Designing a minibinder against the MTTase N-terminal domain

Our target is the MTTase N-terminal domain of tRNA-2-methylthio-N(6)-dimethylallyladenosine synthase, a tRNA-modifying enzyme from Magnetococcus marinus. The site is a short strand with its neighbouring loops and helices.

Here is the target: KHLYIKTFGCQMNSYDSTRMADLLGESHAFQSTDDPEKADLIILNTCHIREKAEDKLFSELGRLRPLAERGVILAVGGCVGQAEGRTIFSRAPYVRMVFGPQNYHKLPQMIQRALD

And here is our starting binder, the first template: DENNLIMFKKKLSKNITVVFAAARLSKDIWRAEVEVTRRSKNGERVERYVFTVKDKDLDASMDELLRILQ

Predicted starting complex, target first:
Amino acid sequence: KHLYIKTFGCQMNSYDSTRMADLLGESHAFQSTDDPEKADLIILNTCHIREKAEDKLFSELGRLRPLAERGVILAVGGCVGQAEGRTIFSRAPYVRMVFGPQNYHKLPQMIQRALD
Amino acid sequence: DENNLIMFKKKLSKNITVVFAAARLSKDIWRAEVEVTRRSKNGERVERYVFTVKDKDLDASMDELLRILQ
């Protein structure tokens, strides 16, 4: 299974993205890819809700919709996930999960629930 | 930190979808909201449940709820 993480914005998010990839590699044997067309799981790791960060997130979610509709698990994490969770599900109902920046340790259980 | 969020959406069957949302209220306590959508020939019925749960019990509560709703 392949994991694509798109990391928005800040240096701390790059560290968290590396931690998430390591965790899911250990729990579910995900291998990282830089090609979203190859992914079984896509995580958009967001930084801060600022004026344009939300717009960039929803634009990217729109571009990824065909992949999600073909069965790819699409998740949103980080600061925008923290602040906009219900809006994300409303505007992008194909998103399977949203999590705030302090909950990446819960990803293996969330992914297992999505796979079951 | 204390307002950190977890949400997931799971289609339990052709006609049943669950959205689970939990926000941390304190170090030990979460507020959980569960929305169950049941579709039929005549439309949708949405039921919404709100409760609090201890941090140590959050994952077990999620898993038990998913079992019960199947």
């Amino acid at each position: 299974k392949h994991l694509y993480i798109k990391t928005f914005g800040c240096q701390m998010n790059s560290y968290d993205s590396t931690r998430m990839a390591d965790l899911l590699g250990e729990s579910h044997a995900f291998q990282s890819t830089d090609d979203p067309e190859k992914a079984d799981l896509i995580i958009l790791n967001t930084c801060h809700i600022r004026e344009k960060a939300e717009d960039k997130l929803f634009s990217e979610l729109g571009r990824l919709r065909p992949l999600a509709e073909r069965g790819v698990i699409l998740a949103v994490g980080g600061c925008v996930g923290q602040a906009e969770g219900r809006t994300i599900f409303s505007r992008a109902p194909y998103v399977r999960m949203v999590f705030g920046p302090q909950n990446y340790h819960k990803l293996p259980q969330m992914i297992q629930r999505a796979l079951d | 930190d204390e307002n950190n969020l977890i949400m997931f959406k799971k289609k339990l069957s052709k006609n049943i979808t669950v959205v689970f949302a939990a926000a941390r209220l304190s170090k030990d306590i979460w507020r959980a909201e569960v929305e169950v959508t049941r579709r039929s020939k005549n439309g949708e019925r949405v039921e919404r449940y709100v409760f609090t749960v201890k941090d140590k019990d959050l994952d077990a509560s999620m898993d038990e709820l998913l079992r019960i709703l199947q």

Nothing here is measured: structures and binding effects are all computed predictions.

The binder has 70 residues, and every higher residue number you meet belongs to the target. Its first strand pairs with the target's backbone at Arg96, Val98 and Gly100, while its helix faces Lys106 and Arg113. Each trial mutates the template, our best design so far.

We begin with Leu66→Lys, after which the binder is predicted to hold on much more loosely, with no reliable placement. Leu66, on the helix, rests against the target's Arg113, so lysine may bring like charges together.

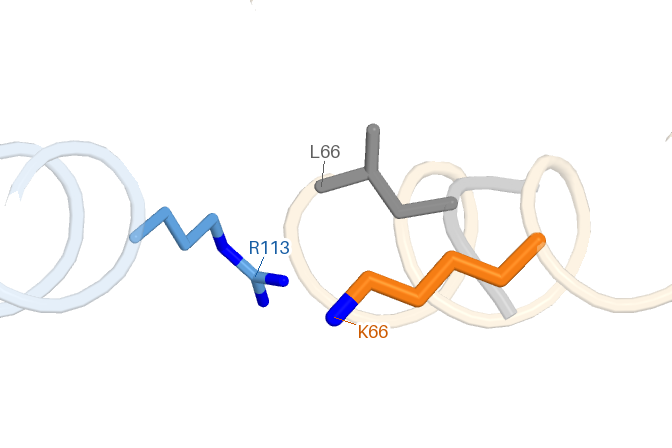
Leu66→Lys beside Arg113, with the old side chain gray, the new one orange and target residues blue. Throughout, dashed lines are the polar contacts of just the one model drawn; some don't hold up in repeat predictions, and the text doesn't count them.

The Ile6→Leu variant's predicted grip is about the same as before. Both side chains reach from the first strand to the target's Asn103, Lys106 and Met110, suggesting that either hydrophobic shape fits. We keep isoleucine.

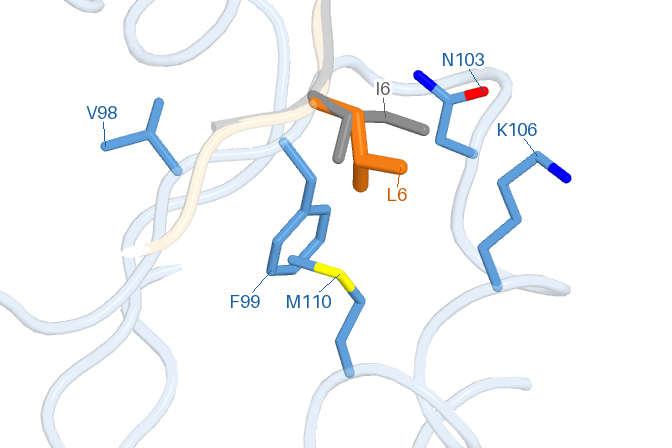
Ile6→Leu with the target's Asn103, Lys106 and Met110.

With Lys9→Tyr and Met62→Phe, the modelled interaction is severely undermined, and the binder's position becomes uncertain. In the template, Lys9 lies against the target's Phe89 and hydrogen-bonds to the backbone of Pro93, while Met62 touches Arg113 from the helix. This trial cannot separate the two losses.

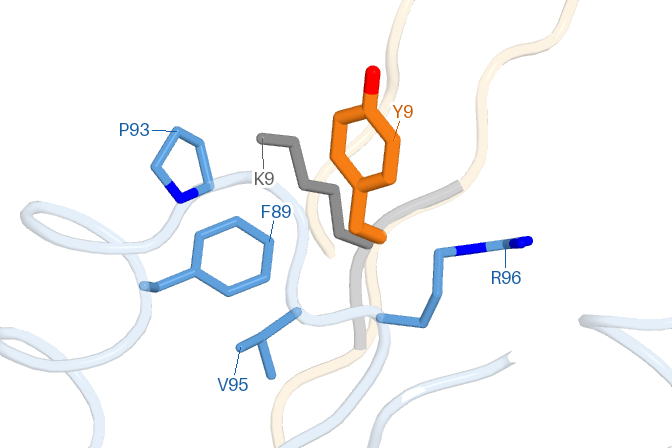
Lys9→Tyr near the target's Phe89 and Pro93.

If the binder takes on Val19→Phe, we expect its engagement to be enhanced. From the second strand, valine reaches only the target's Phe89, whereas phenylalanine also reaches Arg86. The larger ring probably covers that helix more fully. This becomes the template.

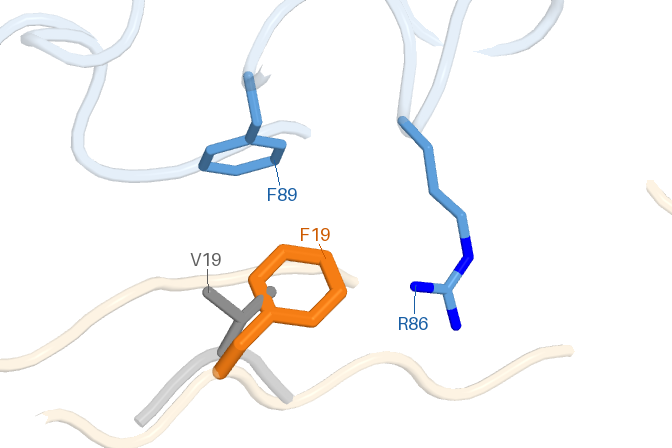
Val19→Phe with the target's Arg86 and Phe89.

By the model's reckoning, the variant with Asn4→Glu and Leu5→Phe binds about as well as the template. Phe5, on the first strand, spreads across the target's Val80 to Gln82 and Val98 to Gly100. But both positions give up backbone hydrogen bonds to Gln82, and Phe19 leaves Arg86. Gains and losses may cancel, and neither mutation is kept.

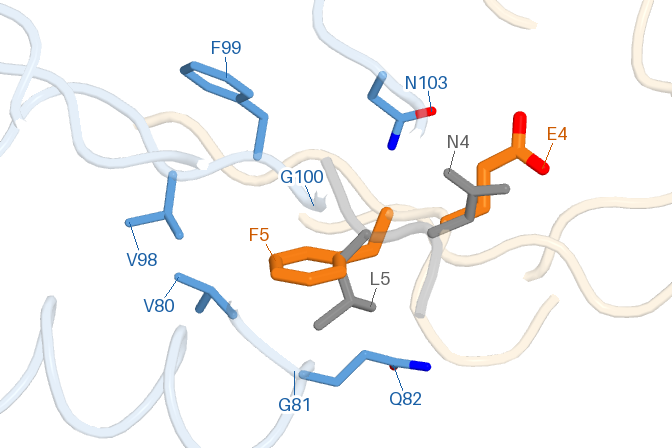
Asn4→Glu and Leu5→Phe with the target's Val80 to Gln82, Val98 to Gly100 and Asn103.

After Ala21→Met, Asp55→Glu and Leu66→Ser, the predicted hold is far looser, with no dependable docking. Ala21, on the second strand, only grazes the target's Arg86. On the helix, Asp55 forms a salt bridge with Lys106 and Leu66 leans on Arg113. Crowding, a displaced charge or lost hydrophobic cover could each contribute.

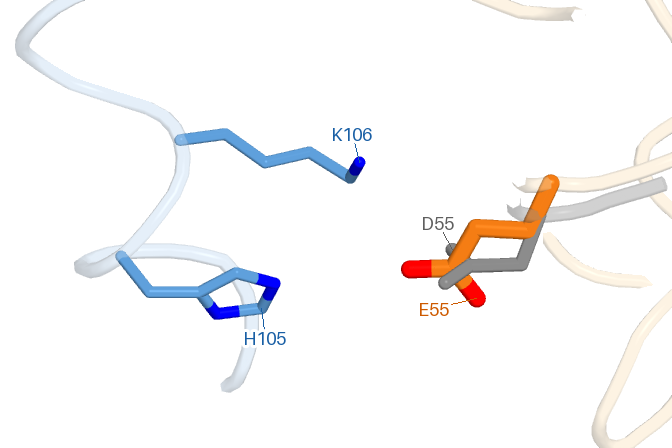
Asp55→Glu near the target's His105 and Lys106.

With Lys9→Glu and Asp59→Pro, the computed grip is much looser, and the binder shifts. Glu9 still touches the target's Phe89 but loses the hydrogen bonds to Pro93 and Arg96. Pro59 forfeits salt bridges to Lys106 and Arg113, and may also distort the helix.

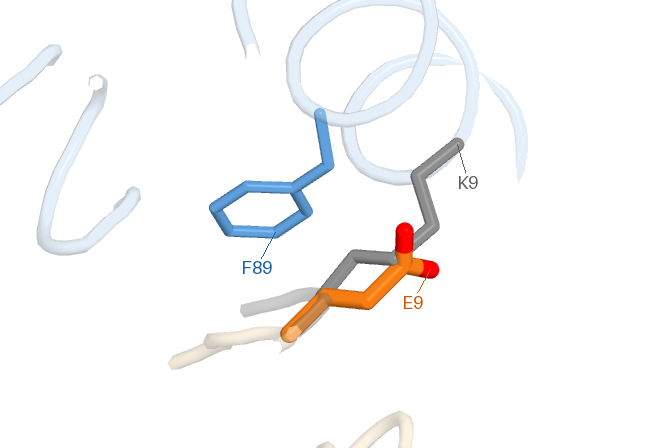
Lys9→Glu beside the target's Phe89, with the old binder laid onto the new pose.

Due to Lys9→Phe and Leu66→His, the predicted interaction is undermined. Phe9 keeps the backbone pairing with the target's Arg96 and touches Phe89 and Pro93, but its ring cannot donate lysine's hydrogen bond. His66 stays against Arg113 and gains a hydrogen bond to Asp116, which apparently does not compensate.

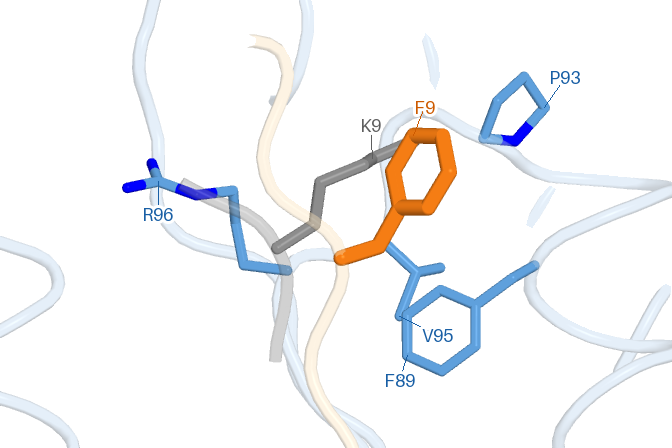
Lys9→Phe with the target's Phe89, Pro93 and Arg96.

If the binder takes on Phe8→Leu, Lys9→Phe and Ser26→Thr, its engagement will likely be badly impaired; no convincing complex emerges. Ser26, on the second strand, has no steady target contact. Suspicion falls instead on losing Phe8's ring, which lies against the target's Met97 and Arg113, along with Lys9's bond to Pro93.

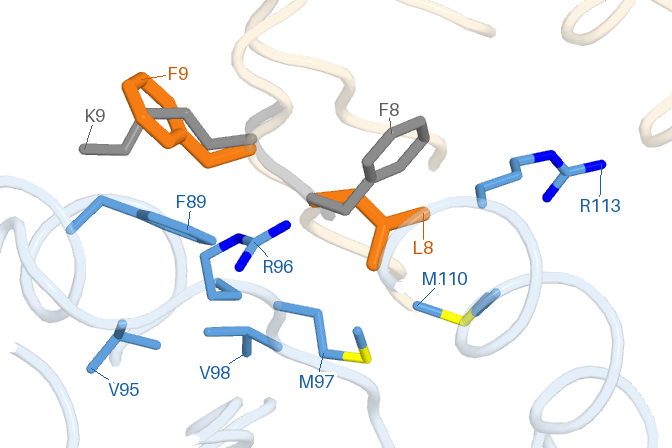
Phe8→Leu and Lys9→Phe laid onto the earlier pose, near the target's Phe89, Met97 and Arg113.

By the model's reckoning, Leu5→Phe, Val46→Ile and Met62→Phe together make a stronger binder. Phe5 again covers the target's surface around Val80 and Phe99, this time with Asn4 retained. Phe62 takes over methionine's contact with Arg113, and Ile46, on the fourth strand, stays clear of the target. Broader packing is plausible, though no single mutation can take the credit. All three enter the template.

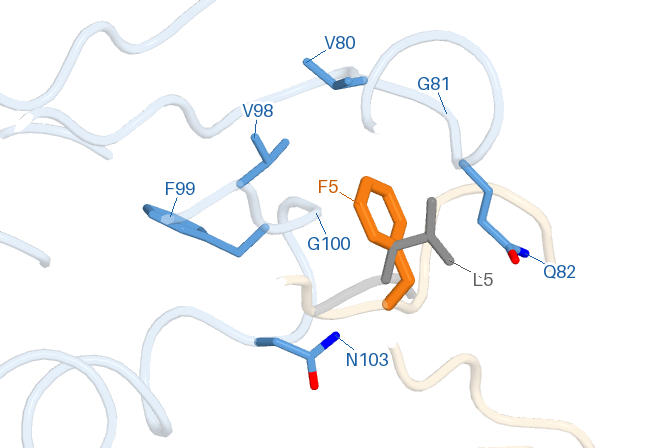
Leu5→Phe with the target's Val80 to Gln82, Val98 to Gly100 and Asn103.

After Phe8→Ala and Lys10→Leu, both on the first strand, the binder is predicted to hold on more loosely. Ala8 touches the target's Met110 but gives up Met97 and Arg113. Leu10 meets Arg113 and Ala114, yet loses lysine's hydrogen bond to the Arg113 backbone. The new hydrophobic contacts seem a poor exchange.

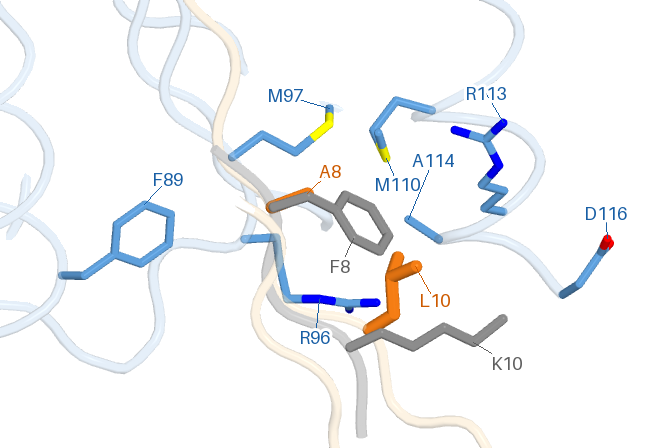
Phe8→Ala and Lys10→Leu with the target's Met97, Met110, Arg113 and Ala114.

With Ile6→Met and Lys9→Leu, the predicted grip is far looser, and the binder sits differently. Position 6 leaves the target's Asn103, Lys106 and Met110 for Phe89 and Val98, while position 9 moves to Gln102 and Asn103. The original strand pairing appears lost.

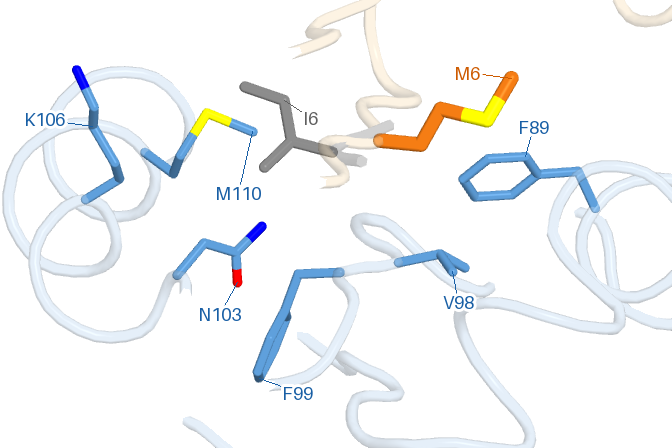
Ile6→Met with the target's Phe89, Val98, Asn103, Lys106 and Met110.

Due to Phe20→Ile and Asn42→Lys, the modelled interaction is reinforced. Neither position, on the second strand and in a loop respectively, steadily touches the target before or after. Elsewhere, the salt bridge to the target's Lys106 passes from Asp59 to Asp55, but the contacts do not really explain the gain. We carry both mutations forward.

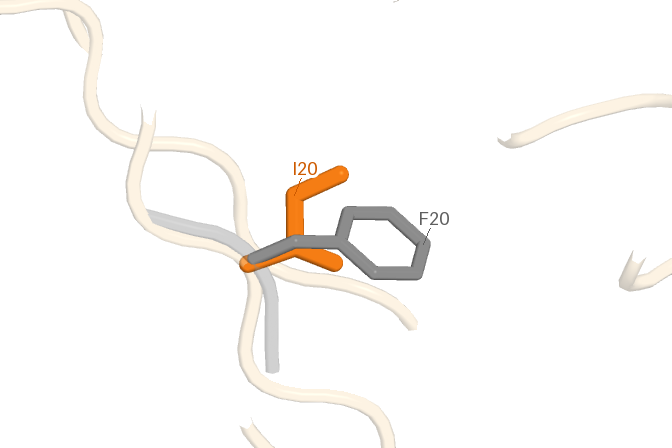
Phe20→Ile, with no target residue close enough to be drawn.

If the binder takes on Asp1→Tyr and Phe19→Glu, we expect greatly impaired engagement. The binder's tip loses its hydrogen bond to the target's Gln102. Glu19 still touches Phe89, but a charged group is probably a poor partner for that aromatic ring.

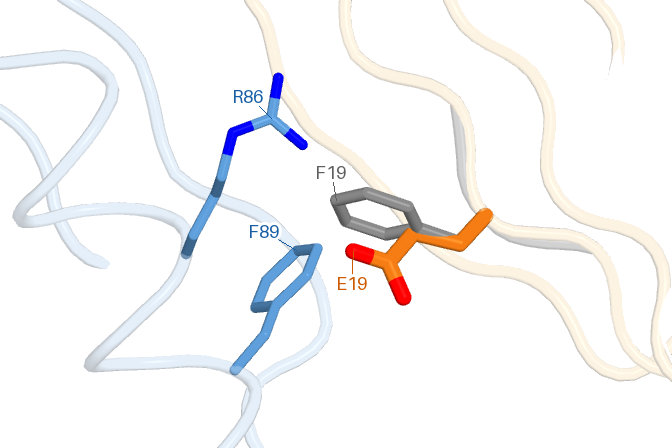
Phe19→Glu with the target's Arg86 and Phe89.

By the model's reckoning, Ile6→Glu, Phe8→Gln and Leu58→Val make a far weaker binder. Glu6 gains salt bridges to the target's Lys106 and Arg113, and Gln8 hydrogen-bonds to the Met110 backbone, while Val58, on the helix, nearly loses touch with Lys106. The new polar bonds may not repay the loss of hydrophobic cover around Met97 and Met110.

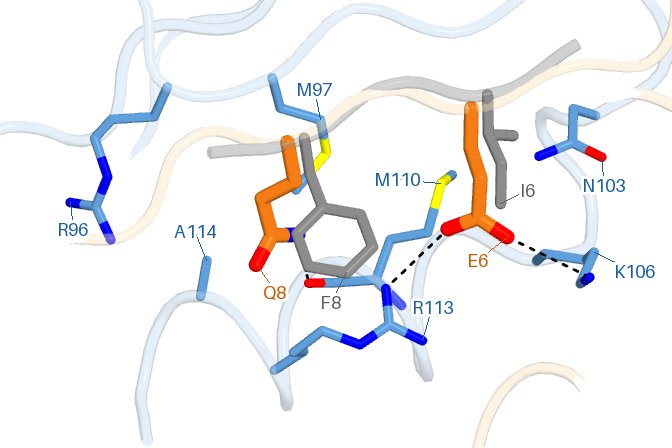
Ile6→Glu and Phe8→Gln with the target's Met97, Lys106, Met110 and Arg113.

After Lys9→Leu alone, the predicted hold is far looser, and the binder cannot be placed with confidence. Here the position is isolated. Leucine is hydrophobic enough for the target's Phe89 but has no amine to offer the Pro93 backbone. Every replacement tried lacks that amine, suggesting that it helps anchor the strand.

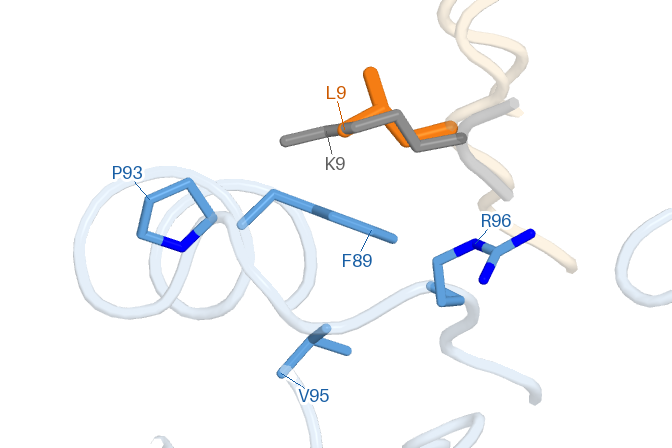
Lys9→Leu near the target's Phe89 and Pro93.

Our best design therefore carries Leu5→Phe, Val19→Phe, Phe20→Ile, Asn42→Lys, Val46→Ile and Met62→Phe. It is predicted to bind far better than the starting design, with a confidently modelled interface.

Here is its sequence: DENNFIMFKKKLSKNITVFIAAARLSKDIWRAEVEVTRRSKKGERIERYVFTVKDKDLDASFDELLRILQ

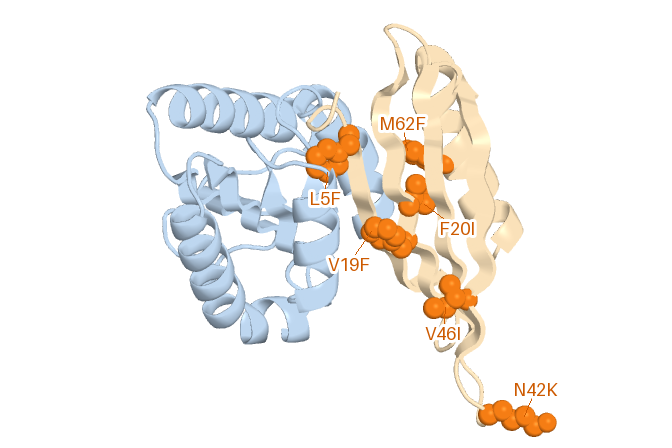
The final complex, with the target pale blue, the binder pale orange and side chains that differ from the start as orange spheres.

So what does this target want? The predictions favor a strand paired with its backbone through binder positions 5, 7 and 9, with isoleucine or leucine at 6, phenylalanine at 8 and, above all, lysine at 9. They favor phenylalanine at 19, against the target's Phe89. Phenylalanines at 5 and 62 and lysine at 10 also belong to the best design, though their individual worth is untested.

On the binder's helix, the predictions favor keeping Asp55, Asp59 and Asp63 opposite the target's Lys106 and Arg113, with leucines at 58 and 66. They argue against lysine at 66 or any of the tested replacements for Lys9 and, less firmly because mutations came together, against shrinking Phe8, putting proline at 59, or placing acids at 6 and 19.